The binder, an antibody Fv, covered a surface of Immunity protein 35 from Amycolatopsis where a helix lies beside several strands and their loops. Aromatic and aliphatic side chains share this surface with acidic and basic ones.

Target sequence: MLERENDVTRELCLRTLAQYVREDGPRLFAIYGVYHSLPLETVCGWGLEWDADHGGAVFYDPDTRLTWRADSAQKVLQRYRMVADARIVLGARGRLEP

Starting binder: VH: QVQLQESGAEVMKPGASVKISCKATGYDFKKFSIEWMKQRPGGGLEYIGEINTDSGSTYYNEKFKGKATFTADTSSNTAYMQLSSLTSEDSAVYYCARSYDFVDYWGQGTTLTVSS VL: DIELTQSPATLSVTPGDSVSLSCRASQSIGYFLHWYQQKSHEPPRLLIKYASILESGIPSRFSGSGSGTDFTLSINSVETEDFGMYFCGQGADDSSTFGGGTKLEIK

Structure prediction before any mutation:
Amino acid sequence: MLERENDVTRELCLRTLAQYVREDGPRLFAIYGVYHSLPLETVCGWGLEWDADHGGAVFYDPDTRLTWRADSAQKVLQRYRMVADARIVLGARGRLEP
Amino acid sequence: QVQLQESGAEVMKPGASVKISCKATGYDFKKFSIEWMKQRPGGGLEYIGEINTDSGSTYYNEKFKGKATFTADTSSNTAYMQLSSLTSEDSAVYYCARSYDFVDYWGQGTTLTVSS
Amino acid sequence: DIELTQSPATLSVTPGDSVSLSCRASQSIGYFLHWYQQKSHEPPRLLIKYASILESGIPSRFSGSGSGTDFTLSINSVETEDFGMYFCGQGADDSSTFGGGTKLEIK
Repeated sequence: MLERENDVTRELCLRTLAQYVREDGPRLFAIYGVYHSLPLETVCGWGLEWDADHGGAVFYDPDTRLTWRADSAQKVLQRYRMVADARIVLGARGRLEP
Repeated sequence: QVQLQESGAEVMKPGASVKISCKATGYDFKKFSIEWMKQRPGGGLEYIGEINTDSGSTYYNEKFKGKATFTADTSSNTAYMQLSSLTSEDSAVYYCARSYDFVDYWGQGTTLTVSS
Repeated sequence: DIELTQSPATLSVTPGDSVSLSCRASQSIGYFLHWYQQKSHEPPRLLIKYASILESGIPSRFSGSGSGTDFTLSINSVETEDFGMYFCGQGADDSSTFGGGTKLEIK
């Protein structure tokens, strides 16, 4: 009796979570730029940005393999603009699978 | 004009807990994170972790998980670090520091001495 | 995690000498290295941000260079007020790390 009720409750939680992760995922963004220094060097990296509430952003530069946590994609852009002529591309908010 | 004022020196017994405060003035407290560092006598600076003062989100260096706990009070512009289960290895100077992408201003330091 | 290794551990110099301090990262950190000065009984002070950008109010005899894994802090014509500890630090990866420091002392 209790095990069956707990199994039903777990399954309902999983169904709710499955819908949440399909619909409320982060958006993809990219940052690219040309460093101010000479000789000219470039940067390209990609990140994920969650909703403004408690979400934040992560960024990955595959050339250096550094990962950055930030409050937003815009803050990552501001960081790179200290050392580069940097631009950002924003993707749509991700929805998973059919 | 940016200033971080830490609470005064502490002398504690092993097994106790301590809470160090860091009061910020001269800037918008919610626009910068507060980082915490440990410096033993004659030693370098060791990153403990940080708190986003706007969201309350925290990050801890793996070495200090379970040892340190951060909070912040935006109404008083004060960040706090609690150290638990103190041992003599916790004796050090502790700094709070303001951070956006990197640390730019430091508190004066809080000396903690843990002795029997 | 990223380790920062500073060398030498100690530099003994006479005021007026020019010196270079080295910081090496265990993996590339791009330009995201910062330099700090710490005098006896004081907290650290930011000198240089983003490898080469001088912080406001810092004398122009200080300069920084490097990217990737190798970084240098240079002091042109050391003054008596410059003696103390120098740390490199980085916050580019999920956590801040600091080098072990270089002590600049009077010969």

All structures and outcomes here came from computational prediction, and none from an assay. Binder residues are marked heavy or light, and unmarked residues belong to the target. Numbering runs sequentially along each chain. Each mutant was built on, and compared with, the best design so far, called the template.

## Mutant 1: light D93I

Light D93, in CDR-L3, only grazed T67. In the light D93I variant, predicted recognition of the target was poorer. The isoleucine lay against W68 and R69, but that packing may not have repaid the loss of a negative charge near the arginine.

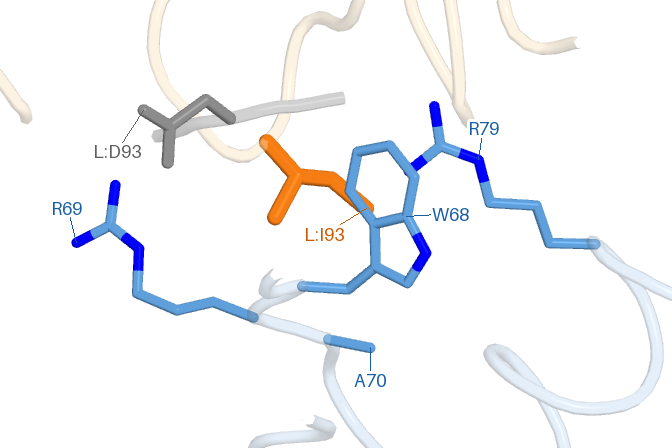
Light D93I near W68 and R69, with the old binder laid onto the new pose (old side chain gray, new one orange, target residues blue). Each close-up shows one of several predicted models, with close polar atoms joined by dashes; the text follows the consensus of the predictions, so the two can differ.

## Mutant 2: light F32E

Light F32, in CDR-L1, rested on R79 and Y80 of the target helix. Carrying light F32E, the binder was predicted to attach far less firmly. The complex could not be modelled reliably. The site probably needed the ring's broad nonpolar face, which glutamate could not replace even with an arginine nearby.

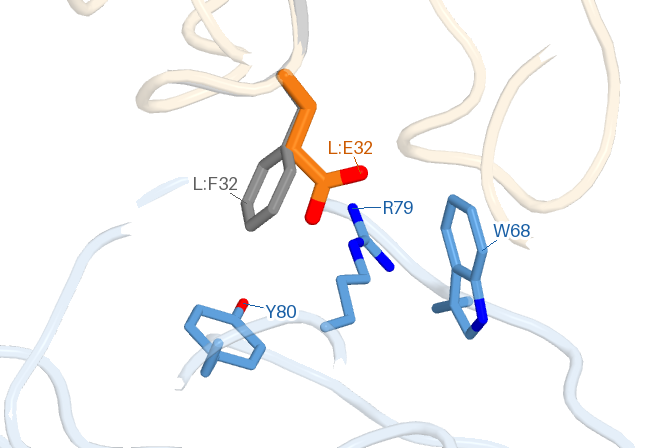
Light F32E beside W68, R79 and Y80, with the variant laid onto the earlier design's pose.

## Mutant 3: heavy Y100R

Heavy Y100, in CDR-H3, leaned on K75 and hydrogen-bonded to Q78. Predicted binding after heavy Y100R was about the same, and the template stayed. The arginine merely brushed K75, suggesting that the tyrosine's contacts contributed little.

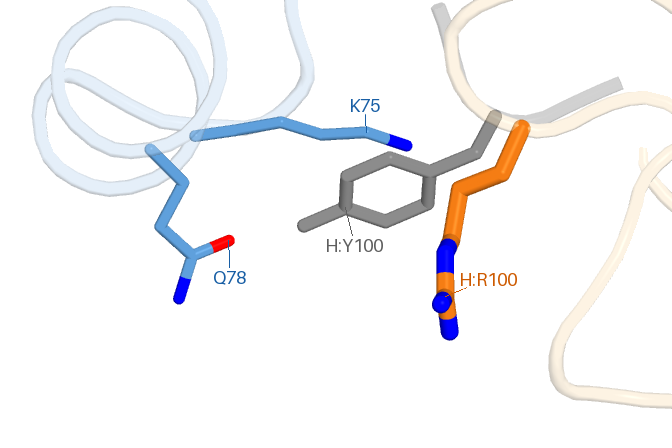
Heavy Y100R with K75 and Q78.

## Mutant 4: light I29M + light I53K

Light I29 in CDR-L1 packed against L66, while light I53 in CDR-L2 just reached M82. With methionine and lysine in their places, the modelled hold was neither tighter nor looser, and neither edit was kept. The methionine still met L66, and the lysine hydrogen-bonded to the M82 backbone. Light Q27 and light D93 also bonded to the backbones of T64 and T67. Such bonds may only have replaced bonds to water.

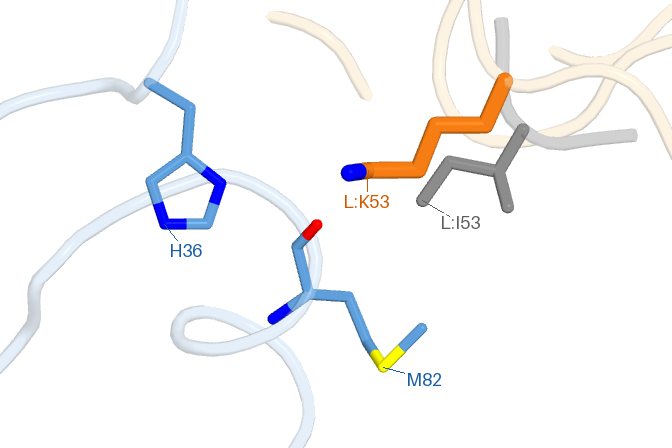
Light I53K with H36 and M82.

## Mutant 5: heavy D101Q + light S28M

Heavy D101 in CDR-H3 sat against W68 and R79, and light S28 in CDR-L1 against T64. The double mutant behaved in the prediction as a compromised binder. The glutamine hydrogen-bonded to R79 and the K75 backbone but left W68, while the methionine stayed on T64. Removing an acid near R79 was a plausible cost, though neither edit was tried alone.

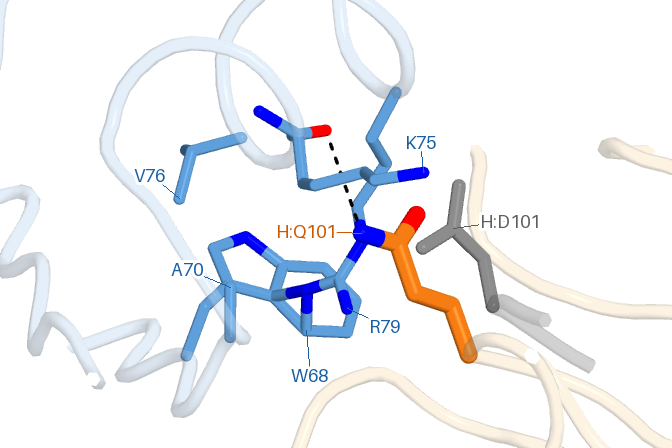
Heavy D101Q among W68, K75 and R79.

## Mutant 6: heavy Y59D + light G30K

Heavy Y59 in CDR-H2 had no lasting target contact, and light G30 in CDR-L1 skimmed L66. With both edits, the binder was predicted to bind more tightly, and it became the template.

The aspartate formed a salt bridge with R69. The lysine bridged to D61 and D63, hydrogen-bonded to Y35 and lay along Y35, D63 and T64. Elsewhere, light I2 met L66 and the light G91 backbone bonded to R79, while light S28 eased off T64. Matching opposite charges probably explained the gain, but each edit's share was unknown.

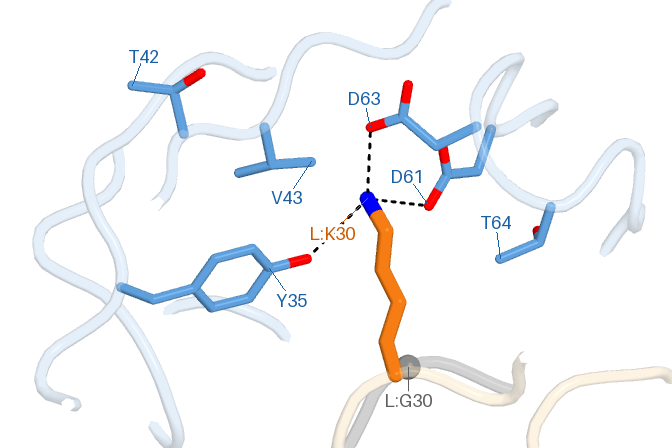
Light G30K among Y35, D61, D63 and T64.

## Mutant 7: light K49M + light I53A

The framework residue light K49 grazed M82, and light I53 now packed against it. In the variant with methionine and alanine there, computed recognition was poorer. Neither new side chain kept a steady target contact. Other contacts shifted too: heavy D101 gained a salt bridge to R79, but light K30 lost its bond to Y35. Uncovering the nonpolar M82 may have contributed to the decline.

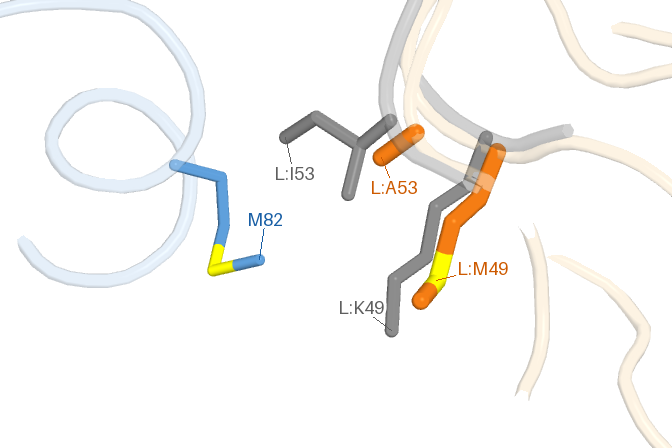
Light K49M + light I53A beside M82.

## Mutant 8: light S28R

In the template, light S28 made only glancing contact with T64 and L66. Carrying light S28R, the binder was expected to attach less firmly. The arginine gained a salt bridge to D63, while light K30 lost its hydrogen bond to Y35. A second positive side chain may have competed for an acidic patch that the lysine already served.

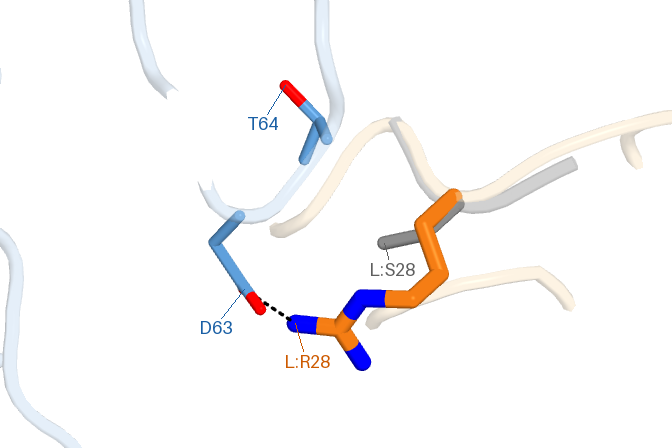
Light S28R with D63 and T64.

## Mutant 9: light A92L

Light A92, in CDR-L3, lay just within reach of L66, T67, W68 and R79. Predicted binding after light A92L was much weaker. No dependable model of the complex emerged. With neighbours so close around the alanine, there was probably no room for leucine.

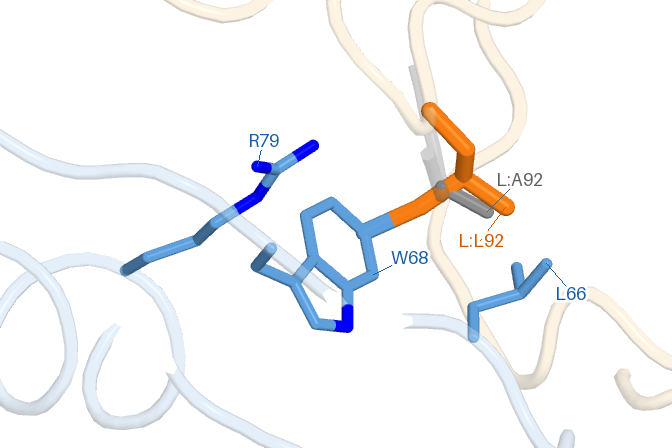
Light A92L among L66, W68 and R79.

## Mutant 10: light Y31N

Light Y31, in CDR-L1, packed against Y35, S37 and V83 and hydrogen-bonded to S37 and E41. The change to asparagine made the computed hold far looser. The binder could no longer be placed with confidence. Asparagine can form hydrogen bonds, but it presumably lacked the reach and ring surface to span these partners.

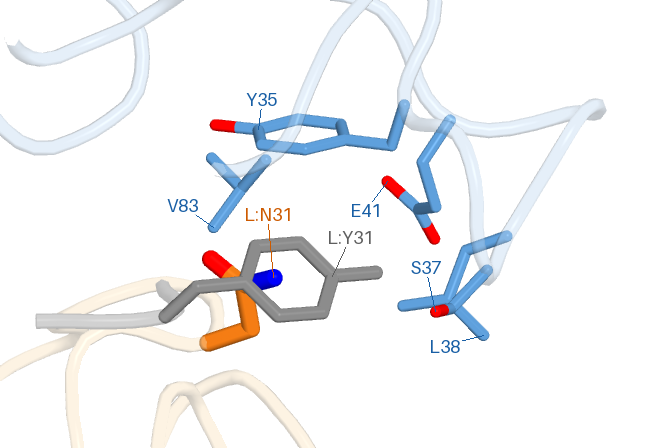
Light Y31N with Y35, S37, E41 and V83.

## Mutant 11: light D94N

Light D94, in CDR-L3, rested on W68 and R69, with a salt bridge to the arginine and a hydrogen bond to its backbone. Light D94N behaved as an improved binder in the prediction and became the template. Asparagine kept the packing and the backbone bond but gave up the salt bridge, while heavy D101 gained one with R79. Since heavy D59 already paired with R69, a neutral amide may have been cheaper to bury than another acid.

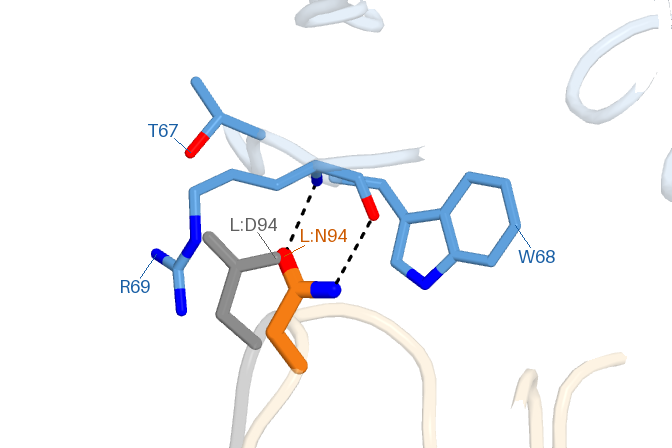
Light D94N along T67, W68 and R69.

## Mutant 12: light Y50F

Light Y50, in CDR-L2, covered M82 and V83. With light Y50F, the binder was predicted to bind more tightly, and the edit was carried forward. Phenylalanine covered the same residues, and heavy Y100 lost a contact with D71, so the contacts did not explain the gain. This nonpolar patch may simply have suited a ring without a hydroxyl.

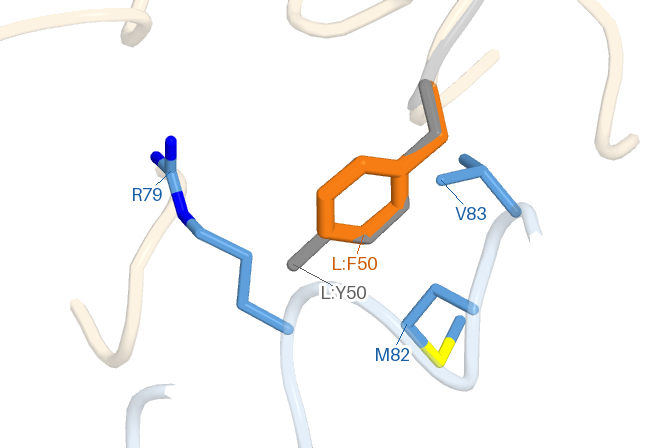
Light Y50F beside R79, M82 and V83.

## Mutant 13: heavy N52T + light N94F

Heavy N52, in CDR-H2, hydrogen-bonded to D71, and light N94 lay on W68 and R69, bonding to the latter's backbone. In the double mutant, predicted recognition was poorer. The threonine had no steady partner, and the phenylalanine kept the packing without the backbone bond. Among other shifts, light K30 again lost its bond to Y35. The missing hydrogen bonds were a likely cause, and either edit could have been responsible.

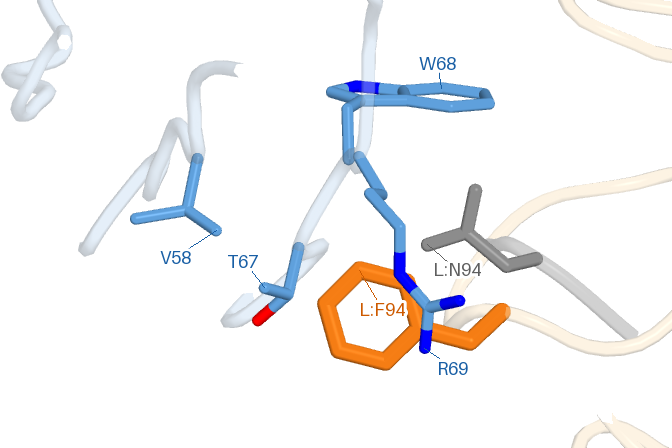
Light N94F with T67, W68 and R69.

## Mutant 14: heavy D101L + light G91D

Heavy D101 touched W68 and formed a salt bridge with R79, to which light G91 in CDR-L3 bonded through its backbone. Carrying both edits, the binder was predicted to attach with about equal firmness, so the template stayed. The leucine spread over K75, Q78, R79 and M82. The new aspartate kept the backbone bond and took over the salt bridge, suggesting that either chain could supply the acid for R79.

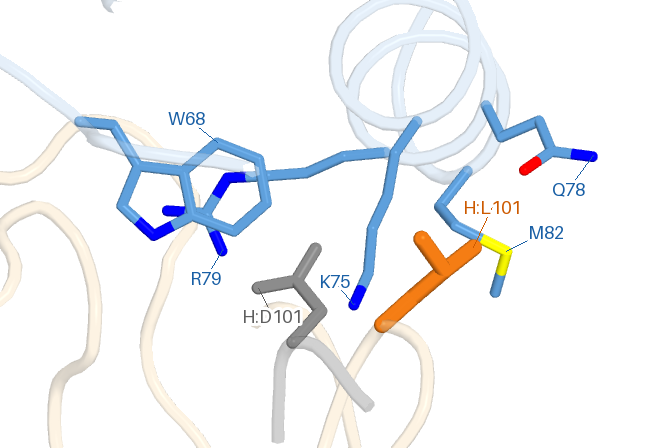
Heavy D101L beside K75, Q78, R79 and M82.

## Mutant 15: light G91W + light D93N

The light G91 backbone bonded to R79, while light D93 brushed L66, T67 and W68. Computed binding after the two edits was weaker. The tryptophan lost the R79 bond and hardly reached W68, although the asparagine bonded to the T67 backbone. Contacts also rearranged around light K30, light F32 and heavy D101. The bulky ring may have disturbed the fit, but its effect was not isolated.

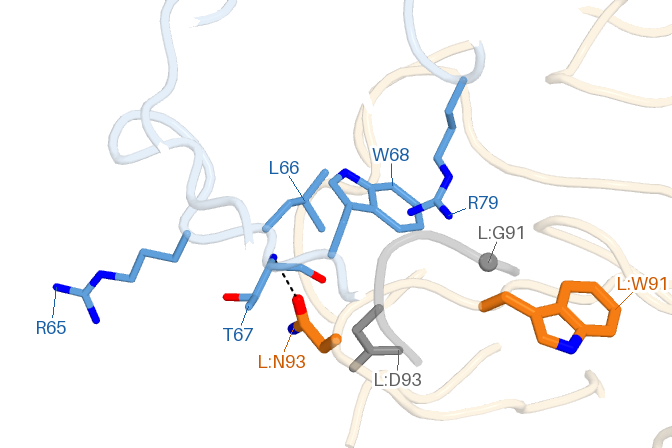
Light G91W + light D93N near L66, T67, W68 and R79.

## Mutant 16: light S28G + light F50Y

Light S28 skimmed T64 and L66, and light F50 covered M82 and V83. With glycine and tyrosine in their places, the modelled hold was looser. Contacts at both positions were unchanged and offered no explanation. Restoring the hydroxyl undid mutant 12, which could account for the loss, while the glycine's effect remained unknown.

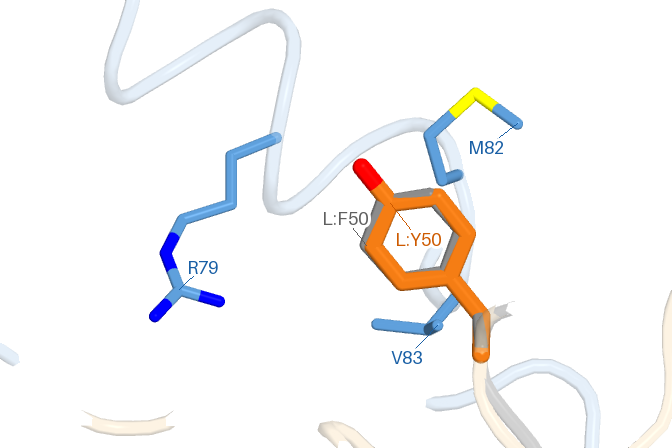
Light F50Y beside R79, M82 and V83.

## The final design

The best design was mutant 12, carrying heavy Y59D + light G30K + light Y50F + light D94N. Its interface was modelled with confidence, and its predicted binding was far better than that of the starting binder.

Final sequence: VH: QVQLQESGAEVMKPGASVKISCKATGYDFKKFSIEWMKQRPGGGLEYIGEINTDSGSTDYNEKFKGKATFTADTSSNTAYMQLSSLTSEDSAVYYCARSYDFVDYWGQGTTLTVSS VL: DIELTQSPATLSVTPGDSVSLSCRASQSIKYFLHWYQQKSHEPPRLLIKFASILESGIPSRFSGSGSGTDFTLSINSVETEDFGMYFCGQGADNSSTFGGGTKLEIK

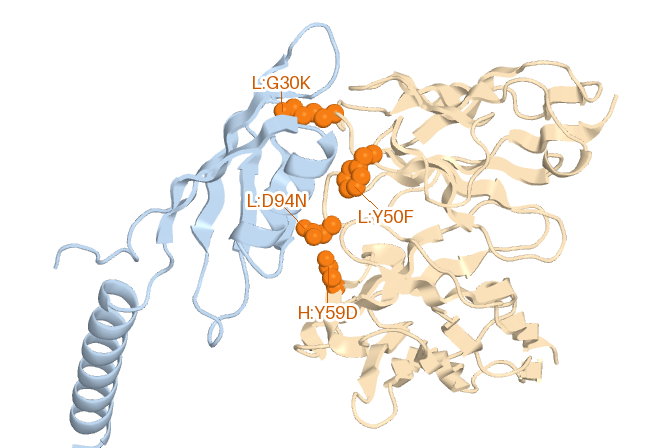
The whole final complex, with the target pale blue, the binder pale orange and side chains that differ from the start as orange spheres.

## What the predictions favored

The predictions favored an interface carried mainly by the light chain. The largest losses followed edits to light Y31, which spanned Y35, S37, E41 and V83; light F32, on R79 and Y80; and light A92, close to L66 and W68. These positions appeared to need a hydrogen-bonding aromatic, a nonpolar ring and a small side chain, respectively. Over M82 and V83, light F50 was preferred to tyrosine, with light I53 alongside.

Around this core, the favored design gave each charged site a single opposite charge: light K30 for D61 and D63, heavy D59 for R69, and heavy D101 for R79. Neutral amides served at light N94, for the R69 backbone, and at heavy N52, for D71. Heavy Y100 tolerated arginine.

The predictions argued against swapping the CDR-L1 rings for smaller polar side chains, adding bulk at light A92, and doubling up charges on a site already paired. Weaker mutants often gained contacts too, so a new contact alone was a poor guide to predicted binding.